Designing an antibody Fv against a DUF1553 domain-containing protein

A tryptophan on a helix, a turn or two from a cluster of acidic side chains, is the landmark of this site on a DUF1553 domain-containing protein from Planctomycetota.

Target sequence: MNSPVMASAINGNRPFTAIGKILHEQPDDREAASMLYLRTLARHPTDRELNLCLDHVKEVGNRNDAFEDIFWSLLNSTEFIHRK

Starting Fv: VH: QVQLVQSGAEVKKPGASVKVSCKASGYTFTGNEMHWVRQAPGQGLEWMGTILLNSGYTNYAQKFQGRVSMTRDTSTSTVYMELSSLRYEDTAVYYCARLKYDIEGGIPPIGSVSLAYWGQGTLVTVSS VL: QSVLTQPASVSGSPGQSITISCTGTSSDVGGVKGVSWYQQHPGKAPKLMIYEVSKRPSGVSSRFSGSKSGNTASLTISGLQAEDEADYYCFSRGRRAKFVFGGGTKLTVL

Predicted structure:
């Protein structure tokens, strides 16, 4: 069940607001990334995908900014539109 | 090979709207995002917004919120940018541009800003 | 509003190296992985020269290189040639996927 909140929040800035809530609830970056994947693609990230996420978080430095980038990439995934 | 072909030049009066099209070929249309960038005569490049072609999600520069609308038609592999309430300062060449990578069957590189493919540009002139 | 600051112009003689700077903040340049650089000749669409700070697309001369230090990204052109005379723009992803171009730099080759 892809998240109706994430899917219905395509318009405006609402998807980015939802990310703030997820990040608050998941202070561990691995768990936050996993939650984003579950909420968008209805699956856990692979080890490779997770490492790419964590590398990005480290490189960007600002956690919210980094996870906004990750979220944008997931919304752009072909898996996202096929997950209903 | 990726190609982006835009609609022809337009002349509009202040207060009107313009809709510029960008037809894509040479790649899987829904597996990418499309950016719109404009350039007023003698000026620099200005980012206007992005549309995610798979989901239709849009994200606009604050300057254009309320005046710009970006849509896509997957059946014709075409992206549209419509700018309303035109002013003289909206006179510019309008470009569509897309990222370097293909994301068919995958997730795009995180944080990419690599606009590798550009349309030829569409001159929109706003004059009375 | 997000601004990427570039010098208005730079110049060099053929064979020399020149560097064009692009300064922003930790939110766009300093903390962002994906700074890219574009070359634009008069009347033409921009051409991607450097992406992800320092990577070159296929077909771009190895004379073009990119780097980043702190909140400043740099494009370096070595072995300057007449055809390098053009406008150059940096481009970055800001917060909430709000992208921004630098103001542009006119490169003149003597």
């Amino acid at each position: 069940m892809n998240s109706p909140v994430m899917a219905s929040a395509i318009n405006g800035n609402r998807p980015f607001t939802a990310i703030g809530k997820i990040l608050h609830e998941q202070p561990d970056d691995r768990e936050a990334a996993s939650m984003l994947y579950l909420r968008t693609l209805a699956r856990h990230p692979t080890d490779r995908e997770l490492n790419l996420c964590l590398d990005h978080v480290k490189e960007v430095g600002n956690r919210n900014d980094a996870f906004e980038d990750i979220f944008w990439s997931l919304l752009n995934s072909t898996e996202f539109i096929h997950r209903k | 090979q990726v190609q982006l072909v835009q609609s022809g030049a337009e002349v509009k009066k202040p207060g009107a709207s313009v809709k510029v099209s960008c037809k894509a070929s040479g790649y899987t249309f829904t597996g990418n995002e499309m950016h719109w960038v404009r350039q007023a005569p003698g000026q620099g490049l200005e980012w206007m917004g992005t549309i995610l072609l798979n989901s239709g999600y849009t994200n606009y520069a604050q300057k254009f919120q309320g005046r710009v609308s970006m849509t896509r038609d997957t059946s014709t592999s075409t992206v549209y940018m419509e700018l309303s309430s035109l002013r003289y300062e909206d006179t510019a060449v309008y470009y569509c541009a897309r990222l370097k990578y293909d994301i068919e069957g995958g997730i795009p590189p995180i944080g990419s800003v690599s606009l590798a493919y550009w349309g030829q540009g569409t001159l929109v002139t706003v004059s009375s | 509003q997000s601004v990427l600051t570039q010098p208005a112009s730079v110049s060099g003689s053929p064979g020399q190296s020149i560097t064009i700077s692009c300064t922003g903040t930790s939110s766009d340049v300093g903390g962002v992985k994906g700074v890219s650089w574009y070359q634009q000749h008069p009347g033409k669409a921009p051409k991607l020269m450097i992406y992800e700070v320092s990577k070159r697309p296929s077909g771009v001369s190895s004379r073009f290189s990119g780097s980043k230090s702190g909140n400043t990204a740099s494009l370096t052109i070595s072995g300057l040639q007449a055809e390098d005379e053009a406008d150059y723009y940096c481009f970055s992803r800001g917060r909430r996927a709000k992208f921004v171009f630098g103001g542009g730099t006119k490169l003149t080759v003597l």

Binder residues are marked HC (heavy chain) or LC (light chain) and numbered sequentially along each chain; unmarked residues belong to the target. All structures and outcomes here are computed, and none has been confirmed by experiment. Each candidate is built on and compared with the best design so far, the incumbent, and its replacements carry forward only if it takes over.

1. Would dropping HC L52I + HC E104I from the panel mean missing a better binder? Prediction: No, it should bind about the same, and the starting design stays. In CDR-H2, HC I52 lies against W72, L75 and N76 just as the leucine does, suggesting that either aliphatic shape fits. In CDR-H3, HC E104 has no stable partner, and isoleucine only grazes R48 and L52.

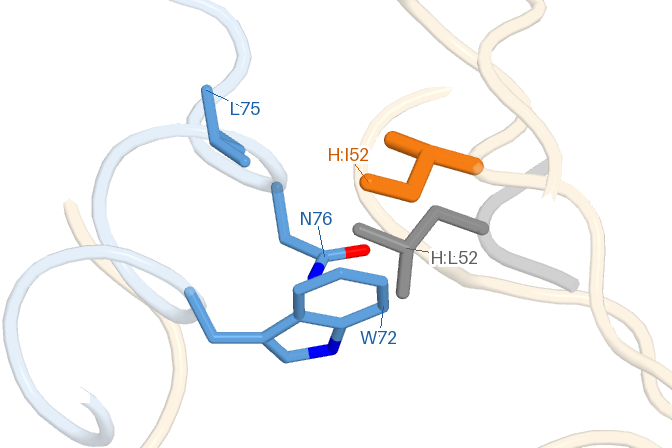
HC L52I beside W72, L75 and N76, with the old side chain gray, the new one orange and target residues blue. Dashes in these pictures mark polar contacts in a single prediction; the text goes by what most predictions agree on, which may be fewer bonds.

2. Does LC R93M + LC R96I improve binding, or is it a liability? Prediction: It is a liability. In the incumbent's CDR-L3, LC R93 forms a salt bridge with D69 and touches W72, while LC R96 rests on F16 and E68 and hydrogen-bonds to E68 through its backbone. The candidate cannot be placed reliably on the target. Removing two positive charges beside an acidic patch is a plausible cause, though neither replacement is tested alone.

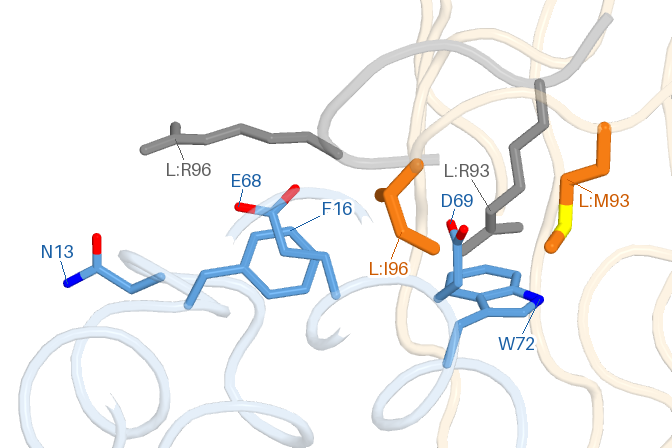
LC R93M + LC R96I with N13, F16, E68, D69 and W72.

3. Would LC S27N + LC R95H disrupt binding? Prediction: No, modelled binding looks undisturbed, and the incumbent stays. LC H95 in CDR-L3 remains against D65, exchanging the arginine's salt bridge for a hydrogen bond, so a polar partner may be enough here. In CDR-L1, LC N27 gives up the serine's faint touch on D65. Elsewhere, HC S55 leaves F80.

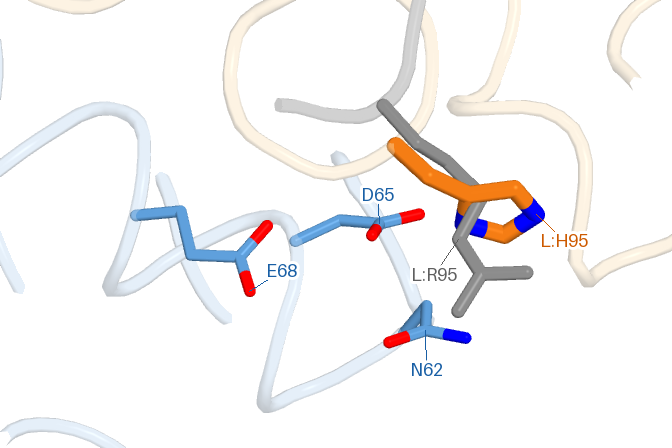
LC R95H with N62, D65 and E68.

4. Does HC S55W + LC R96L enhance binding? Prediction: No, it is expected to reduce binding. In the incumbent, HC S55 in CDR-H2 sits against F80, and LC R96 meets F16 and E68. No dependable pose emerges for the candidate. Tryptophan may be too bulky for the serine's place, or leucine may lack the arginine's reach and polar tip.

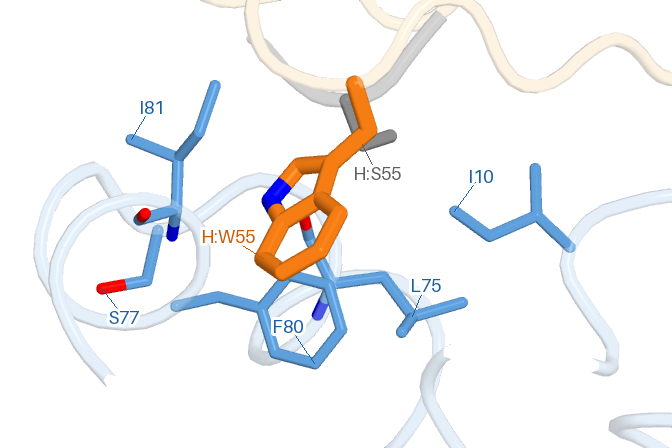
HC S55W laid onto the earlier design's pose, with I10, L75, S77, F80 and I81.

5. Quick check on HC E33T + LC F99W: gain, loss, or wash? Prediction: Loss. HC E33 in CDR-H1 hydrogen-bonds to W72 and N76, whereas LC F99 in CDR-L3 has no lasting target contact. The candidate's placement is uncertain. Threonine may be too short to preserve those bonds, but the larger ring of LC W99 could also disturb the binder's own loops.

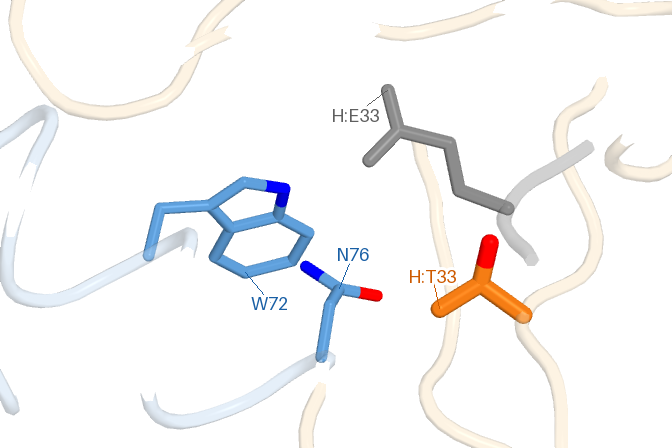
HC E33T with W72 and N76.

6. Would leaving out HC P108R + HC I110A mean missing a better binder? Prediction: No, computed binding is about the same, so the incumbent stays. In CDR-H3, HC P108 lies on S73 and N76, and HC I110 nestles among C53, H56, D69 and I70. In the candidate's shifted pose, HC R108 meets W72 and HC A110 meets V60, their backbones bonding to S73 and D69 respectively. CDR-H2 gains hydrogen bonds to the backbone of L75 and N76, perhaps offsetting losses that include the bond from HC E33 to N76.

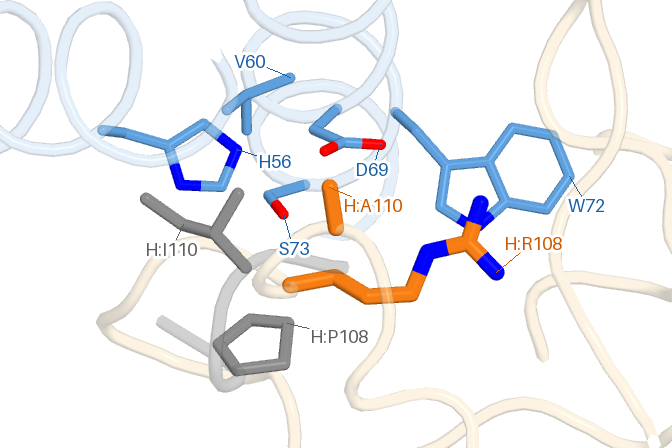
HC P108R + HC I110A with H56, V60, D69, W72 and S73, the old binder laid onto the new pose.

7. Does LC G30R + LC A97R improve binding, or is it a liability? Prediction: It improves modelled binding and becomes the incumbent. LC G30 in CDR-L1 has no regular partner, but arginine there forms a salt bridge with D65. LC R97 in CDR-L3 keeps the alanine's contact with W72 and adds a salt bridge with D69. LC R93 also engages D65, although it and HC Y57 leave W72, and HC S55 leaves F80. Better charge pairing with the acidic patch probably explains the gain, which belongs to the pair.

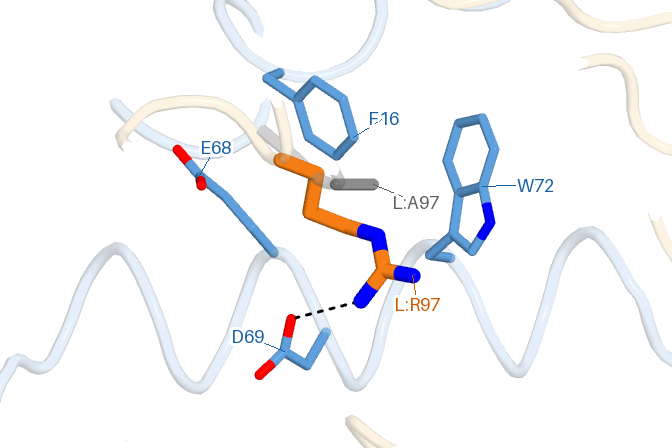
LC A97R with F16, E68, D69 and W72.

8. Would HC N54D + HC G105L disrupt binding? Prediction: Yes, binding is expected to weaken. HC N54 in CDR-H2 only brushes N76, S77 and I81, while aspartate rests on I81 and forms a salt bridge with K84. In CDR-H3, HC G105 skims T78, while leucine reaches R48. HC Y57 gains P15 and W72, and HC I107 loses Y37. These mostly added contacts do not explain the decline.

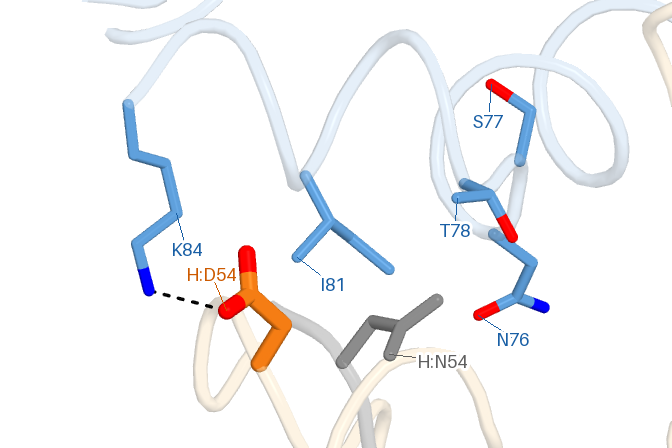
HC N54D with N76, S77, T78, I81 and K84.

9. Does HC Y57E + LC R97K enhance binding? Prediction: No, it sharply reduces computed binding. In the incumbent, HC Y57 in CDR-H2 leans on L75, and LC R97 pairs with D69 while lying against W72. The candidate finds no trustworthy pose. Glutamate likely suits the hydrophobic surface poorly, and lysine, though still positive, lacks arginine's flat guanidinium group.

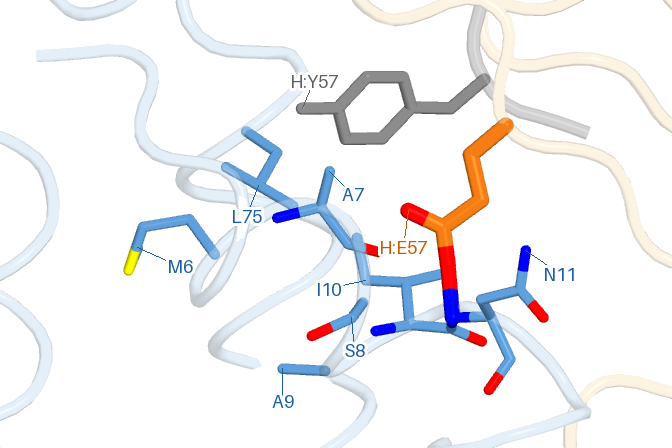
HC Y57E with L75 and the target stretch from M6 to N11.

10. Quick check on HC T50I + LC K33S: gain, loss, or wash? Prediction: Loss. HC I50 in CDR-H2 touches W72 as the threonine does, and LC S33 in CDR-L1 hydrogen-bonds to E59 where the lysine lies against it. However, the pose moves, HC E33 loses its bond to W72, and LC R96 leaves F16. The cost may lie in these indirect changes.

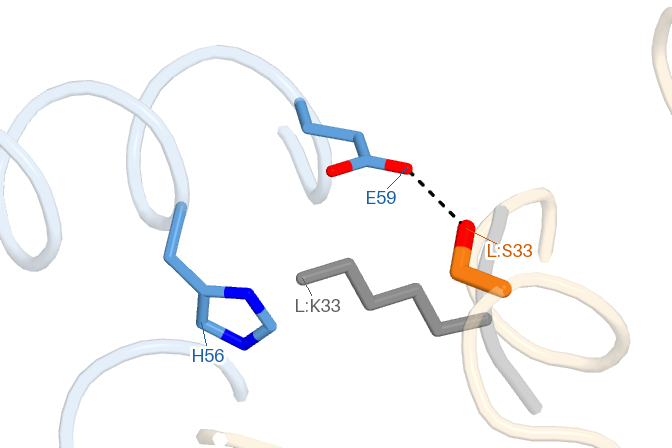
LC K33S with H56 and E59.

11. Would dropping HC N59H + LC R93E mean missing a better binder? Prediction: No, drop it; expected binding declines steeply. HC N59 in CDR-H2 flanks W72, and LC R93 now forms salt bridges with D65, E68 and D69. The candidate has no reliable bound arrangement. Repulsion between the new glutamate and three carboxylates is the likeliest reason, though histidine beside W72 may contribute.

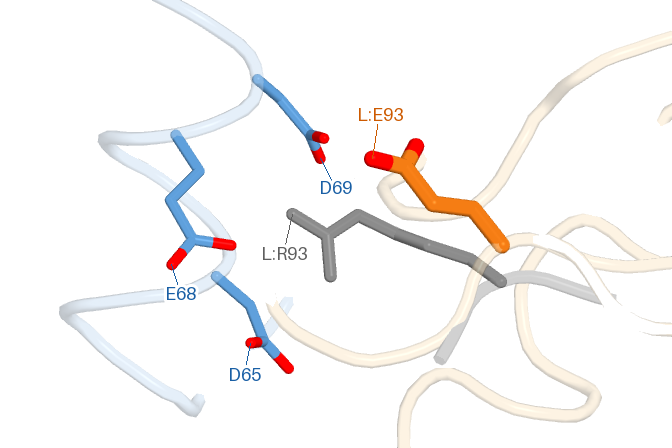
LC R93E laid onto the earlier design's pose, with D65, E68 and D69.

12. Does HC S55V + LC R97F improve binding, or is it a liability? Prediction: Neither; it is neutral, and the incumbent stays. HC S55 only grazes L75 and F80, whereas valine settles on I10 and F80. LC F97 gives up the salt bridge with D69 but keeps W72 and adds P15, F16, E68 and F71. The pose shifts, bringing HC N32 to L75, N76 and I81 and parting LC R93 from D65. New packing seems to balance lost charge pairing.

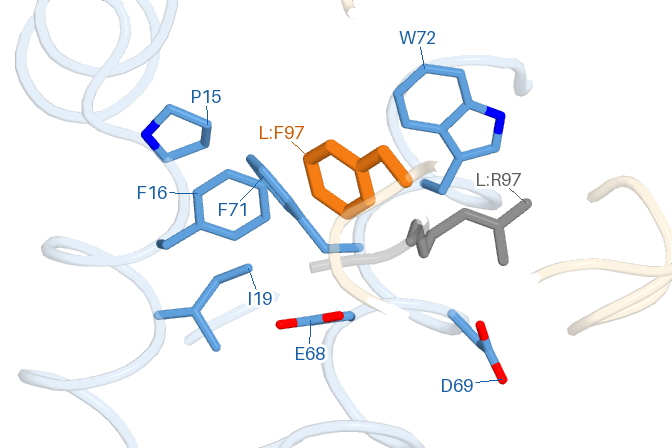
LC R97F with P15, F16, E68, D69, F71 and W72.

13. Would HC T50N + HC P108R disrupt binding? Prediction: Yes, modelled binding weakens. HC T50 rests on W72, which asparagine scarcely reaches. HC P108 spans S73, N76 and S77, whereas arginine engages only N76, bonding to its backbone. LC R96 loses F16, although HC I107 gains E49 and LC R30 bonds to the backbone of V60. Since HC P108R also appears in neutral candidate 6, looser packing on W72 is a reasonable suspect, but the backgrounds differ.

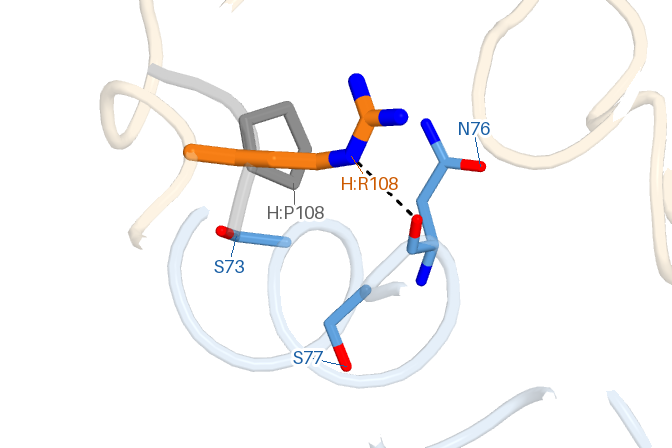
HC P108R with S73, N76 and S77.

14. Does LC V32I + LC R93K enhance binding? Prediction: No, it reduces expected binding. LC V32 in CDR-L1 touches E59, a contact isoleucine does not hold. LC K93 pairs only with D69, where arginine also reaches D65 and E68. New contacts from HC Y57 to G12, P15 and W72 do not rescue the candidate. Arginine's broad, forked tip may span the acidic cluster in a way lysine cannot.

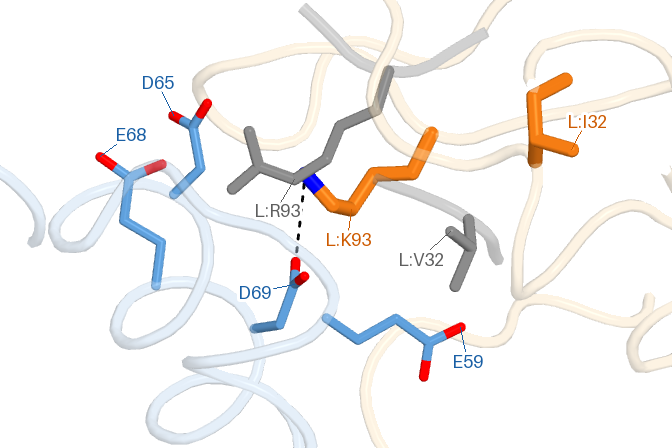
LC V32I + LC R93K with E59, D65, E68 and D69.

15. Quick check on HC Y57F + LC R96Y: gain, loss, or wash? Prediction: Gain, and this candidate becomes the incumbent. Without the hydroxyl, HC F57 keeps L75 and adds F80. LC Y96 preserves the arginine's contact with F16 and its backbone bond to E68, and also meets N13. Nearby, LC K98 hydrogen-bonds to N13 and the backbone of LC R97 bonds to E68. Both rings plausibly suit their neighboring target phenylalanines, but their contributions cannot be separated.

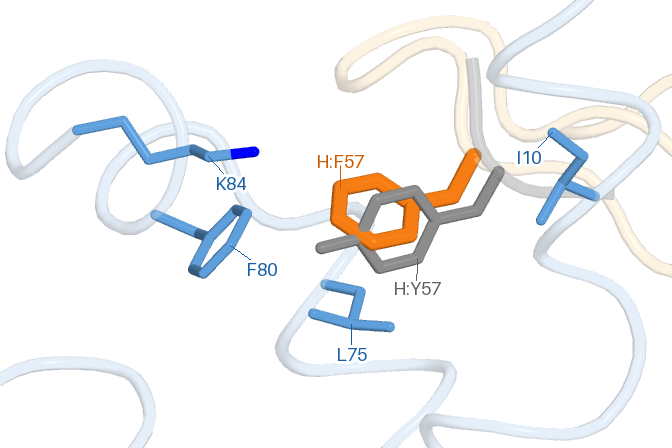
HC Y57F with I10, L75, F80 and K84.

16. Would setting aside HC T30N + HC G106T mean missing a better binder? Prediction: No, it should bind about the same, and the incumbent stays. Neither HC T30 nor HC N30 in CDR-H1 holds a consistent target contact. In CDR-H3, HC T106 loses only the glycine's glancing touch on S77 and T78, so little changes at the interface.

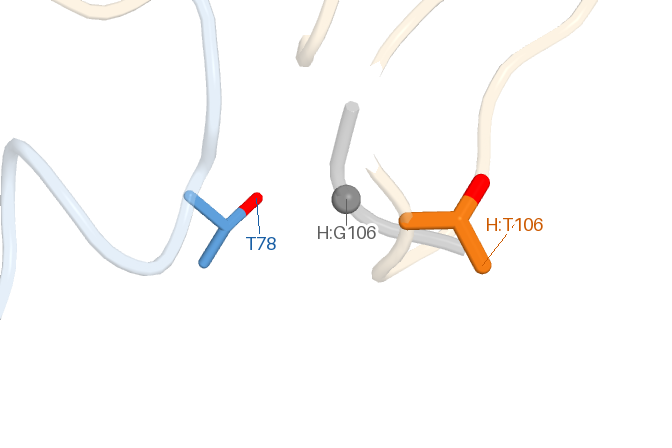
HC G106T with T78.

17. Does HC I107L + HC I110L improve binding, or is it a liability? Prediction: It improves computed binding and becomes the incumbent. In CDR-H3, HC I107 rests on S77, whereas leucine reaches E49 and L52. HC L110 keeps the isoleucine's contacts with H56 and I70 and releases L52 and D69. Elsewhere, the backbones of HC T30 and HC S55 bond to N76, and HC N54 bonds to T78. Moving the side-chain branches outward may let the loop and its neighbors seat better.

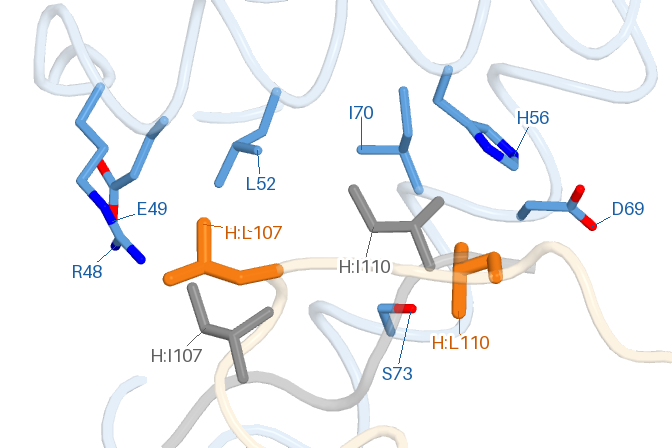
HC I107L + HC I110L with R48, E49, L52, H56, D69, I70 and S73.

The best design overall is candidate 17, carrying HC Y57F + HC I107L + HC I110L + LC G30R + LC R96Y + LC A97R. It is predicted to bind far better than the starting design, with moderate confidence in its modelled interface.

Final Fv: VH: QVQLVQSGAEVKKPGASVKVSCKASGYTFTGNEMHWVRQAPGQGLEWMGTILLNSGFTNYAQKFQGRVSMTRDTSTSTVYMELSSLRYEDTAVYYCARLKYDIEGGLPPLGSVSLAYWGQGTLVTVSS VL: QSVLTQPASVSGSPGQSITISCTGTSSDVRGVKGVSWYQQHPGKAPKLMIYEVSKRPSGVSSRFSGSKSGNTASLTISGLQAEDEADYYCFSRGRYRKFVFGGGTKLTVL

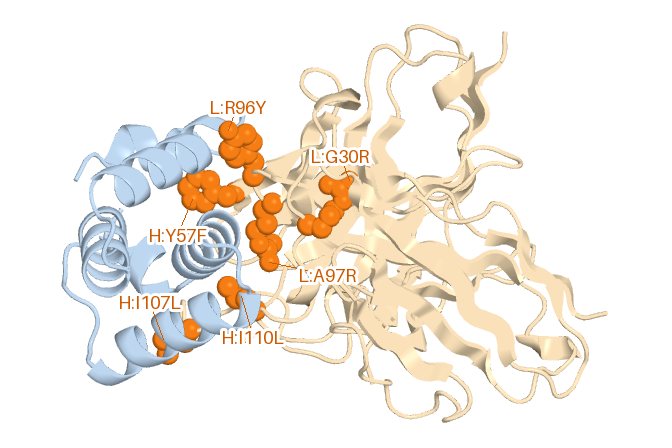
The whole final complex, with the target pale blue, the binder pale orange and side chains that differ from the start as orange spheres.

The predictions favor arginine facing the acidic cluster of D65, E68 and D69. LC R93 spans all three, and LC R97 pairs with D69 while touching W72, although a candidate with phenylalanine there breaks even. LC R30 arrives in a winning pair, but its salt bridge is absent from the final interface. Around W72, the favored arrangement keeps a hydrogen bond from HC E33 and packing from HC T50, HC N59 and an aliphatic side chain at HC 52.

Beyond that core, the predictions favor a nonpolar ring at HC 57 against L75 and F80, tyrosine at LC 96 against N13 and F16, and leucines at HC 107 and HC 110 against L52, H56 and I70. The small polar HC N54 and HC S55 supply hydrogen bonds around N76.

Because every replacement comes paired, the warnings are inferences. The largest predicted losses accompany glutamate at LC 93 or HC 57. The predictions also discourage methionine or lysine at LC 93, branched aliphatic residues at LC 96, tryptophan at HC 55, and replacements of HC E33 or HC T50 that could loosen the hold on W72.